# Substitutions in a nanobody against a DUF1735 domain-containing protein

Target, a DUF1735 domain-containing protein from Sphingobacteriaceae: MKNLTLILLCIASLGLASCQKDTIINQTTPNRTIVLDVASSAWTLTSDNLTYYTILNVPEIDQFSLDNEAVLVYISYDNGATYLQMPFVYNVDAYSTVISKGKVEIDIQSSDNQATQPIKPTGNVRVKVVLIAAENVT

Starting binder, a 113-residue nanobody (VHH): QVQLQESGGGLVQPGGSLRLSCAASGTDDPIVLWGWYRQAPGKERELVASITLAGPTVYAESVEGRFTISRDNVKNTLYLQMNSLKPEDTAMYYCRDDDKGSWGQGTQVTVSS

Predicted structure:
Amino acid sequence: MKNLTLILLCIASLGLASCQKDTIINQTTPNRTIVLDVASSAWTLTSDNLTYYTILNVPEIDQFSLDNEAVLVYISYDNGATYLQMPFVYNVDAYSTVISKGKVEIDIQSSDNQATQPIKPTGNVRVKVVLIAAENVT
Amino acid sequence: QVQLQESGGGLVQPGGSLRLSCAASGTDDPIVLWGWYRQAPGKERELVASITLAGPTVYAESVEGRFTISRDNVKNTLYLQMNSLKPEDTAMYYCRDDDKGSWGQGTQVTVSS
């Protein structure tokens, strides 16, 4: 009886562990935030003087992200206290983005039909990239 | 591993024109920063022009106004239209994927009377 009682207690404890394994864990792709600091010197002026651009490394943007996720880009002039969502116009300068595998290009161009040279950030700016997961229902 | 193949070099008289092409293969990904470089005998390789995926361009001062870089993302091909060629433009011309660091084999441009 002692050996049978011990065996039944061991079986019961395994059953309780199995019941705990029935907990459903939803495995979803979390939304991801990537924060980059961009020095004033990282902006390149085109030879026609009409565009400042920078190309940022964001290795989290893979082909799956390009096909299935929203990529939102924000810039802060005040070390993350406030953010502007791209695209936007600040004074006459338009900020826009091009997203590709592992890269974010930010372009600054005058919104006056590109009649004037845009003004690049004079100090460090903080760029926030947010990857928004979505279910592809197509 | 992108593979780059230049073409269109040759011998031309001063004031002439050439159009260089660089075909990219071995990847479906667009080249985010694509450039033409040149190397004259006894000199270091120098940037001639570059273009981003979105279209912004940079030129060396010595070629600005005479050369035009362009790209065709459907054909995955980079171009350099070279006008008003000078003897000092004589060099081996290379295309480069500036993001991946890949080089083509080069095409010779010779400007002489």
């Amino acid at each position: 009886m002692k050996n049978l009682t011990l065996i039944l207690l061991c079986i019961a404890s395994l059953g309780l562990a199995s019941c705990q394994k029935d907990t459903i864990i939803n495995q979803t792709t979390p939304n991801r935030t990537i924060v980059l600091d961009v020095a004033s010197s990282a902006w390149t002026l085109t030879s026609d003087n009409l565009t400042y651009y920078t190309i940022l490394n964001v290795p989290e943007i893979d082909q799956f992200s390009l096909d299935n996720e929203a990529v939102l880009v924000y810039i802060s002039y005040d070390n993350g206290a406030t953010y502007l969502q791209m695209p936007f116009v600040y004074n006459v300068d338009a900020y826009s983005t091009v997203i590709s595998k592992g890269k974010v290009e930010i372009d600054i161009q005058s919104s006056d039909n590109q009649a004037t040279q845009p003004i690049k950030p004079t100090g460090n700016v903080r760029v926030k990239v947010v990857l928004i997961a979505a279910e592809n229902v197509t | 591993q992108v593979q780059l193949q230049e073409s269109g070099g040759g011998l031309v008289q001063p004031g002439g024109s050439l159009r260089l092409s660089c075909a990219a293969s071995g990847t479906d990904d667009p080249i985010v920063l694509w450039g033409w470089y040149r190397q004259a005998p006894g000199k270091e390789r120098e940037l001639v022009a570059s273009i981003t995926l979105a279209g912004p361009t940079v030129y060396a001062e010595s070629v600005e106004g005479r050369f035009t870089i362009s790209r065709d993302n459907v054909k995955n091909t980079l171009y350099l239209q070279m006008n008003s060629l000078k003897p000092e433009d004589t060099a081996m011309y290379y295309c480069r994927d500036d993001d991946k660091g890949s080089w083509g084999q080069g095409t010779q441009v010779t400007v002489s009377s």

All structures and binding outcomes described here were predicted by computation, and none was measured in an assay. Residues are numbered sequentially along each chain, not by an antibody scheme.

The site consisted of target strands and neighbouring loops. In the binder's CDR2, Thr52 lay against target Tyr53, Ile55 and Glu105, Ala54 against target Val98, and Pro56 against target Thr51 and Tyr53. Binder Thr57 and Tyr59 hydrogen-bonded to target Ser47. In CDR1, Val32 and Leu33 met target Lys103 and Ile55, respectively. Salt bridges joined binder Asp29 to target Lys101 and binder Asp99, in CDR3, to target Lys103.

## Thr57Lys

With Thr57Lys engineered into it, the starting binder became a tighter predicted partner for the target. Both threonine and lysine made a backbone-to-backbone hydrogen bond with target Ser47, so the contacts at this position did not explain the gain. The substitution was carried forward.

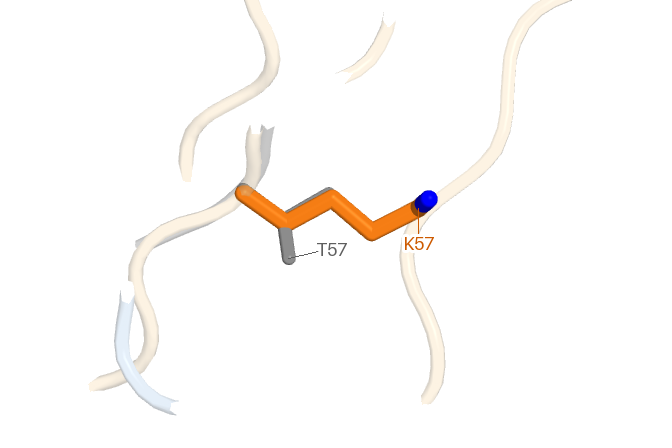
Thr57Lys, with the old side chain in gray and the new in orange; target residues, blue in close-ups, were too distant to be drawn here. In every panel, a dashed line is a polar contact in that particular model; a bond that most other predictions lack is treated as absent in the text.

## Ala54Arg

The main finding for Ala54Arg was that it greatly weakened the predicted interaction. Binder Ala54 had rested against target Val98, with its backbone hydrogen-bonded to target Glu105, whereas the arginine design could not be placed reliably on the target. A long, charged side chain may not fit where the backbone approaches so closely. Alanine was retained.

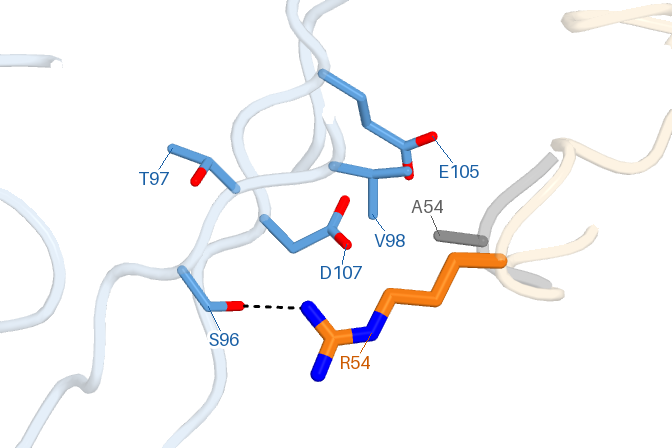
Ala54Arg, with target Ser96, Thr97, Val98, Glu105 and Asp107.

## Ala54Lys/Asp99Trp

Introduced into the best design so far, Ala54Lys/Asp99Trp produced a large loss in predicted binding and was discarded. No dependable binding arrangement emerged. The pair put another long cation in place of the alanine beside target Val98 and removed the acid that paired with target Lys103. Either change could have been responsible.

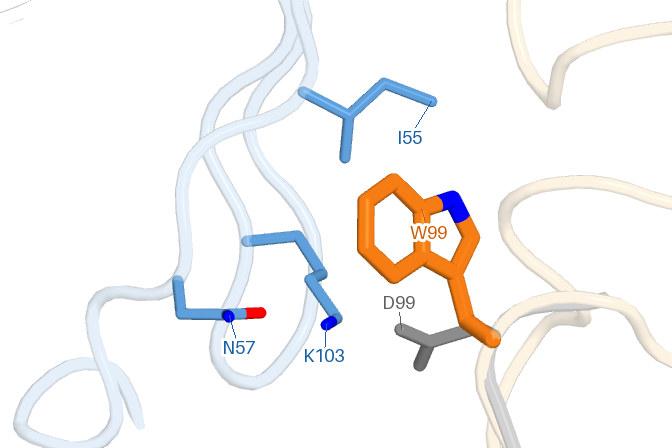
Asp99Trp, laid onto the earlier design's pose, with target Ile55, Asn57 and Lys103.

## Asp29Glu/Thr52Met

A binder carrying Asp29Glu/Thr52Met was predicted to be a far looser partner, and neither substitution was kept. Its position on the target was uncertain. Glutamate preserved the charge that had paired with target Lys101 but lengthened the side chain. Methionine added bulk near target Tyr53 and Ile55 and lacked a hydroxyl to bond with target Glu105. Their effects could not be separated.

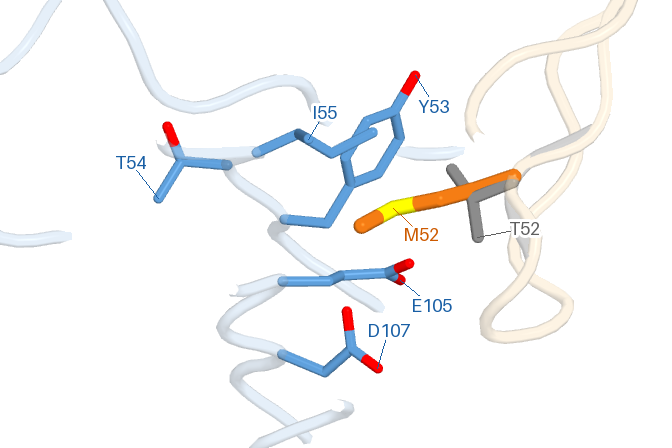
Thr52Met, laid onto the earlier design's pose, with target Tyr53, Thr54, Ile55, Glu105 and Asp107.

## Tyr59Trp

Tyr59Trp strengthened the modelled interaction and was carried forward. This CDR2 position kept its backbone hydrogen bond and packing with target Ser47, and the tryptophan also reached target Asp48. The larger indole ring probably covered more of this target loop.

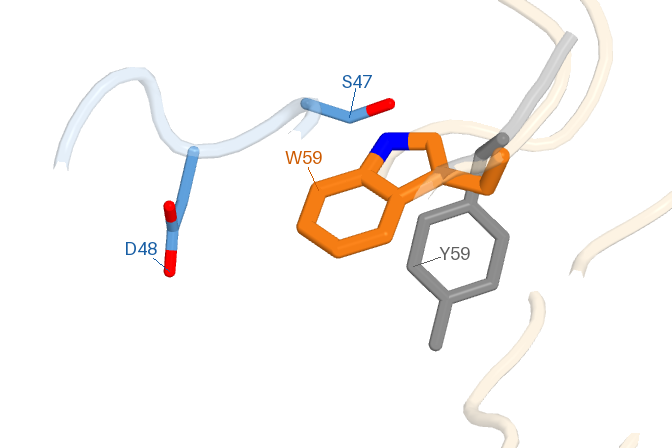
Tyr59Trp, with target Ser47 and Asp48.

## Trp59Ser

In the best design so far, Trp59Ser produced a loss in computed binding. Serine kept the backbone hydrogen bond to target Ser47 and added one from its side chain, but gave up the packing against target Ser47 and Asp48. Surface coverage appeared to matter more than the added polar contact, and tryptophan stayed.

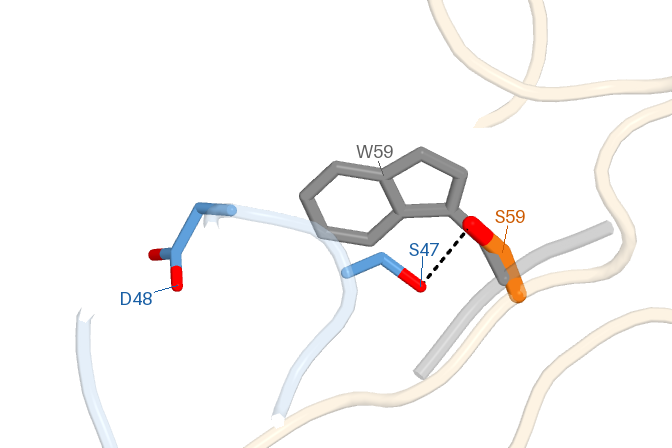
Trp59Ser, with target Ser47 and Asp48.

## Leu33Asn

With Leu33Asn, the binder was expected to be a much looser partner, so leucine was retained. In the best design so far, this CDR1 leucine only grazed target Tyr53 and Ile55, yet the asparagine design had no well-defined placement. Such light contact did not account for the size of the loss. The leucine may instead have supported the binder's own loops.

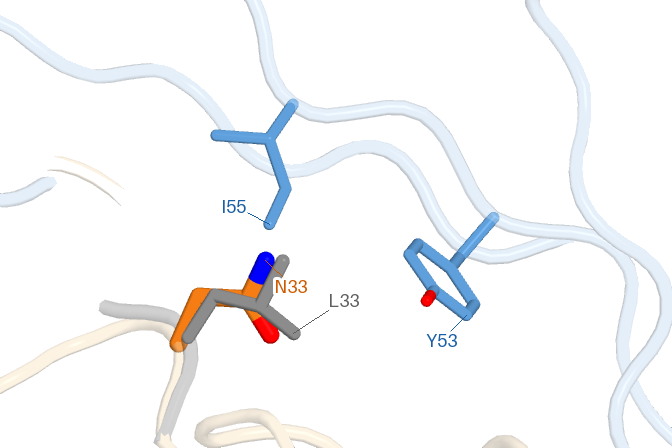
Leu33Asn, laid onto the earlier design's pose, with target Tyr53 and Ile55.

## Thr52Val

The effect of Thr52Val was a severe weakening of the predicted interaction, and no reliable complex was obtained. Binder Thr52 had packed against target Tyr53, Ile55 and Glu105 and hydrogen-bonded to that glutamate. Valine is nearly the same size but has a methyl in place of the hydroxyl, which suggested that the hydrogen bond was important. Threonine was kept.

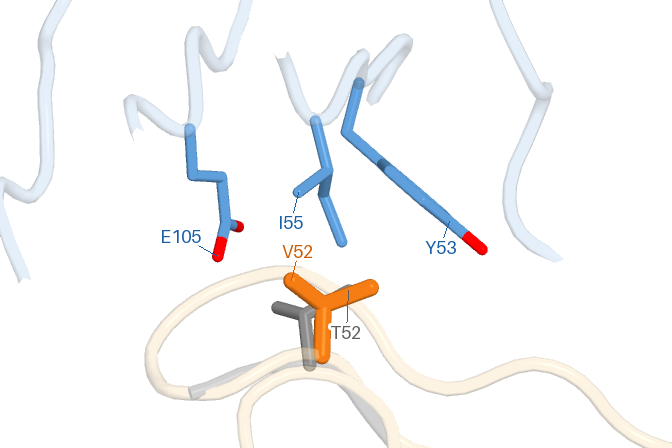
Thr52Val, laid onto the earlier design's pose, with target Tyr53, Ile55 and Glu105.

## Pro56Val

Introducing Pro56Val into the best design so far lowered predicted binding, and it was not adopted. Valine kept proline's contacts with target Thr51 and Tyr53 and added target Thr46, but binder Ala54 lost its packing against target Val98. The proline ring may have held CDR2 in a shape that seated the neighbouring residues.

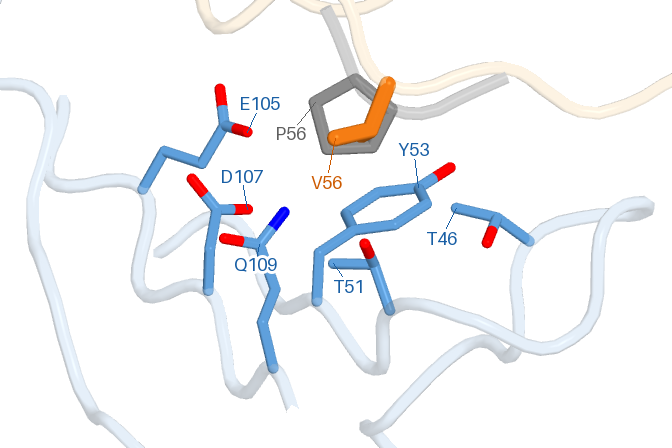
Pro56Val, with target residues including Thr46, Thr51 and Tyr53.

## Pro30Val

With Pro30Val engineered in, the binder was an essentially unchanged partner in the prediction. Proline and valine at this CDR1 position both merely brushed target Ser100, consistent with a peripheral role. The best design so far kept its proline.

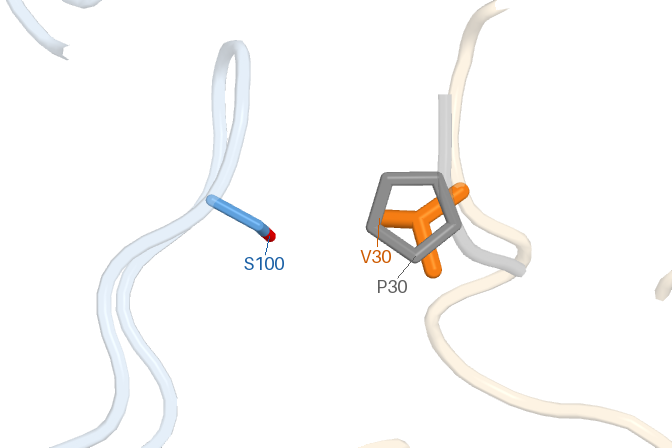
Pro30Val, with target Ser100.

## Asp99Glu

The finding for Asp99Glu was a weaker computed interaction, and aspartate was retained. Glutamate preserved the salt bridge to target Lys103 and also packed against that lysine, so the contacts alone did not explain the loss. The longer, more flexible side chain may have formed the same ion pair at greater cost.

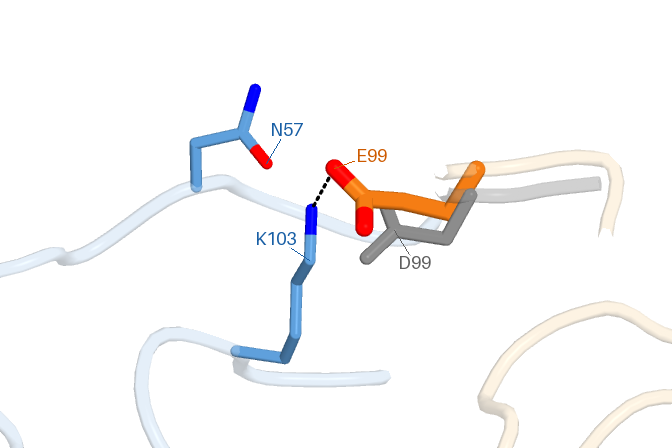
Asp99Glu, with target Asn57 and Lys103.

## Val32Pro/Val58Asn

Added to the best design so far, Val32Pro/Val58Asn produced a gain in predicted binding, and both substitutions were carried forward. In CDR1, Pro32 lay against target Lys103 as valine had. In CDR2, Val58 had only skimmed target residues 44 to 47 and Tyr53, whereas Asn58 hydrogen-bonded to the backbone of target Leu45 and packed against target Thr46. These contacts offered one explanation and a stiffer CDR1 another, but neither substitution was tested alone.

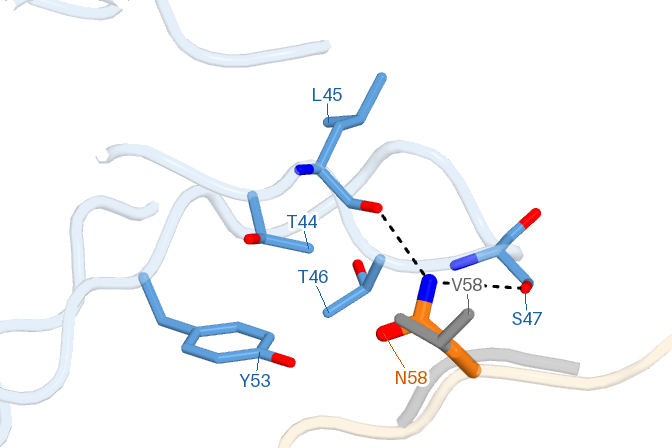
Val58Asn, with target Thr44, Leu45, Thr46, Ser47 and Tyr53.

## Pro32Gln/Trp59Glu

Engineering in Pro32Gln/Trp59Glu made the binder a far looser predicted partner, and the pair was dropped. Binder Gln32 still met target Lys103, and gained packing with target Ile55 and a hydrogen bond to target Ser100. Binder Glu59 kept the backbone bond to target Ser47 but lost tryptophan's packing, and its charge may have been repelled by target Asp48.

Elsewhere in CDR2, Thr52 lost its packing with target Ile55, as did Pro56 with target Tyr53, and the Asn58 hydrogen bond moved from the backbone of target Leu45 to that of Ser47. The loop appeared to have shifted, although this could not be assigned to either substitution.

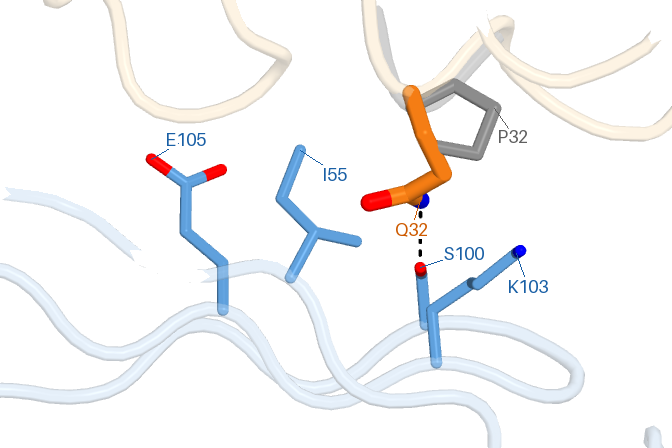
Pro32Gln, with target Ile55, Ser100, Lys103 and Glu105.

## Asp99Tyr

Asp99Tyr sharply weakened the modelled interaction and was not kept. The design lacked a trustworthy placement on the target. A bulky, neutral ring cannot replace aspartate's salt bridge to target Lys103, which was the likely cause and may also have applied to the earlier tryptophan at this position.

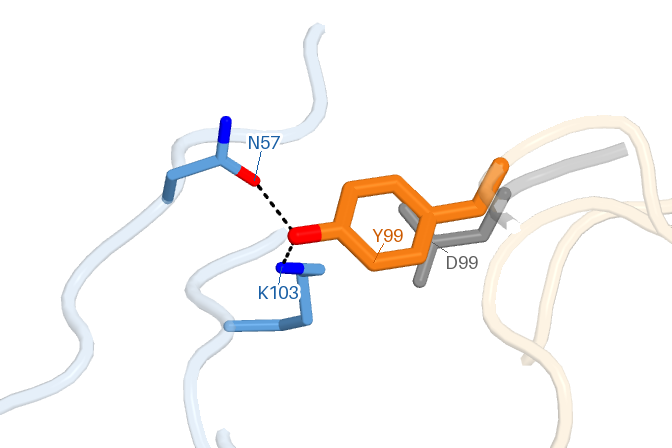
Asp99Tyr, with target Asn57 and Lys103.

## Leu53Tyr

Placed in the best design so far, Leu53Tyr produced a loss in predicted binding, so leucine remained. Both side chains at this CDR2 position rested against target Val98, and binder Pro32 gained contact with target Ile55 in the tyrosine design. The contacts gave no clear reason for the loss.

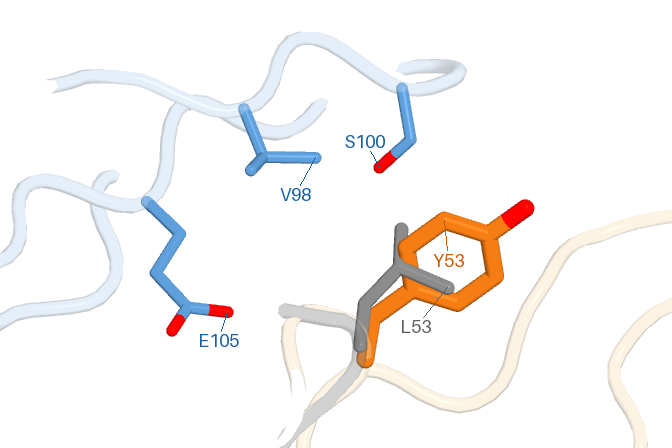
Binder Leu53Tyr, with target Val98, Ser100 and Glu105.

## Val32Pro/Thr57Lys/Val58Asn/Tyr59Trp

The best design overall combined these four substitutions. Its predicted binding was far better than that of the starting nanobody, and its interface was modelled with confidence.

Final sequence: QVQLQESGGGLVQPGGSLRLSCAASGTDDPIPLWGWYRQAPGKERELVASITLAGPKNWAESVEGRFTISRDNVKNTLYLQMNSLKPEDTAMYYCRDDDKGSWGQGTQVTVSS

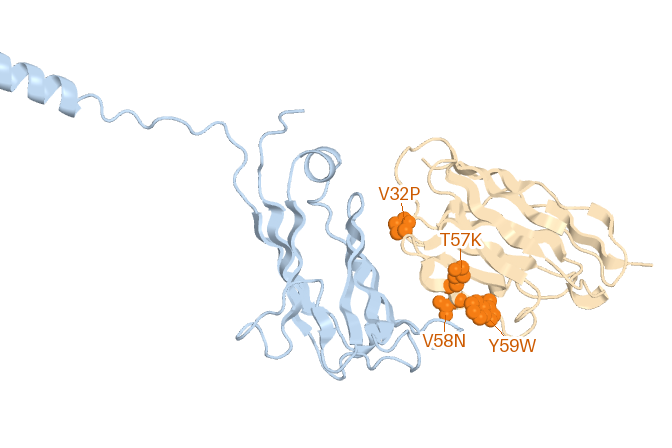
The whole final complex, with the target in pale blue, the binder in pale orange and the side chains that differ from the start as orange spheres.

## What the predictions favored at this site

The binder's CDR2 carried most of the interface. Against target Tyr53, Ile55, Val98 and Glu105, the predictions favored a small hydroxyl-bearing threonine at binder position 52, leucine at 53, a compact alanine at 54 and proline at 56. Along the target loop from Leu45 to Asp48, they favored backbone hydrogen bonds from binder positions 57 and 59 and a broad aromatic side chain at 59. Lysine was preferred at 57 for no evident reason, and a hydrogen-bonding Asn58 was favored in combination with Pro32.

Outside CDR2, the favored binder paired its Asp29 and Asp99 with target Lys101 and Lys103. At position 99, the short acid was preferred to both glutamate and tyrosine. Binder Leu33 mattered despite its light contact, whereas position 30 tolerated valine.

The predictions argued most strongly against removing the hydroxyl at binder position 52, or placing a long cation at 54, an aromatic ring at 99 or a polar asparagine at 33. Serine at 59, valine at 56, glutamate at 99 and tyrosine at 53 were also disfavored even though each design gained a contact, so a new contact alone was a poor guide to predicted binding.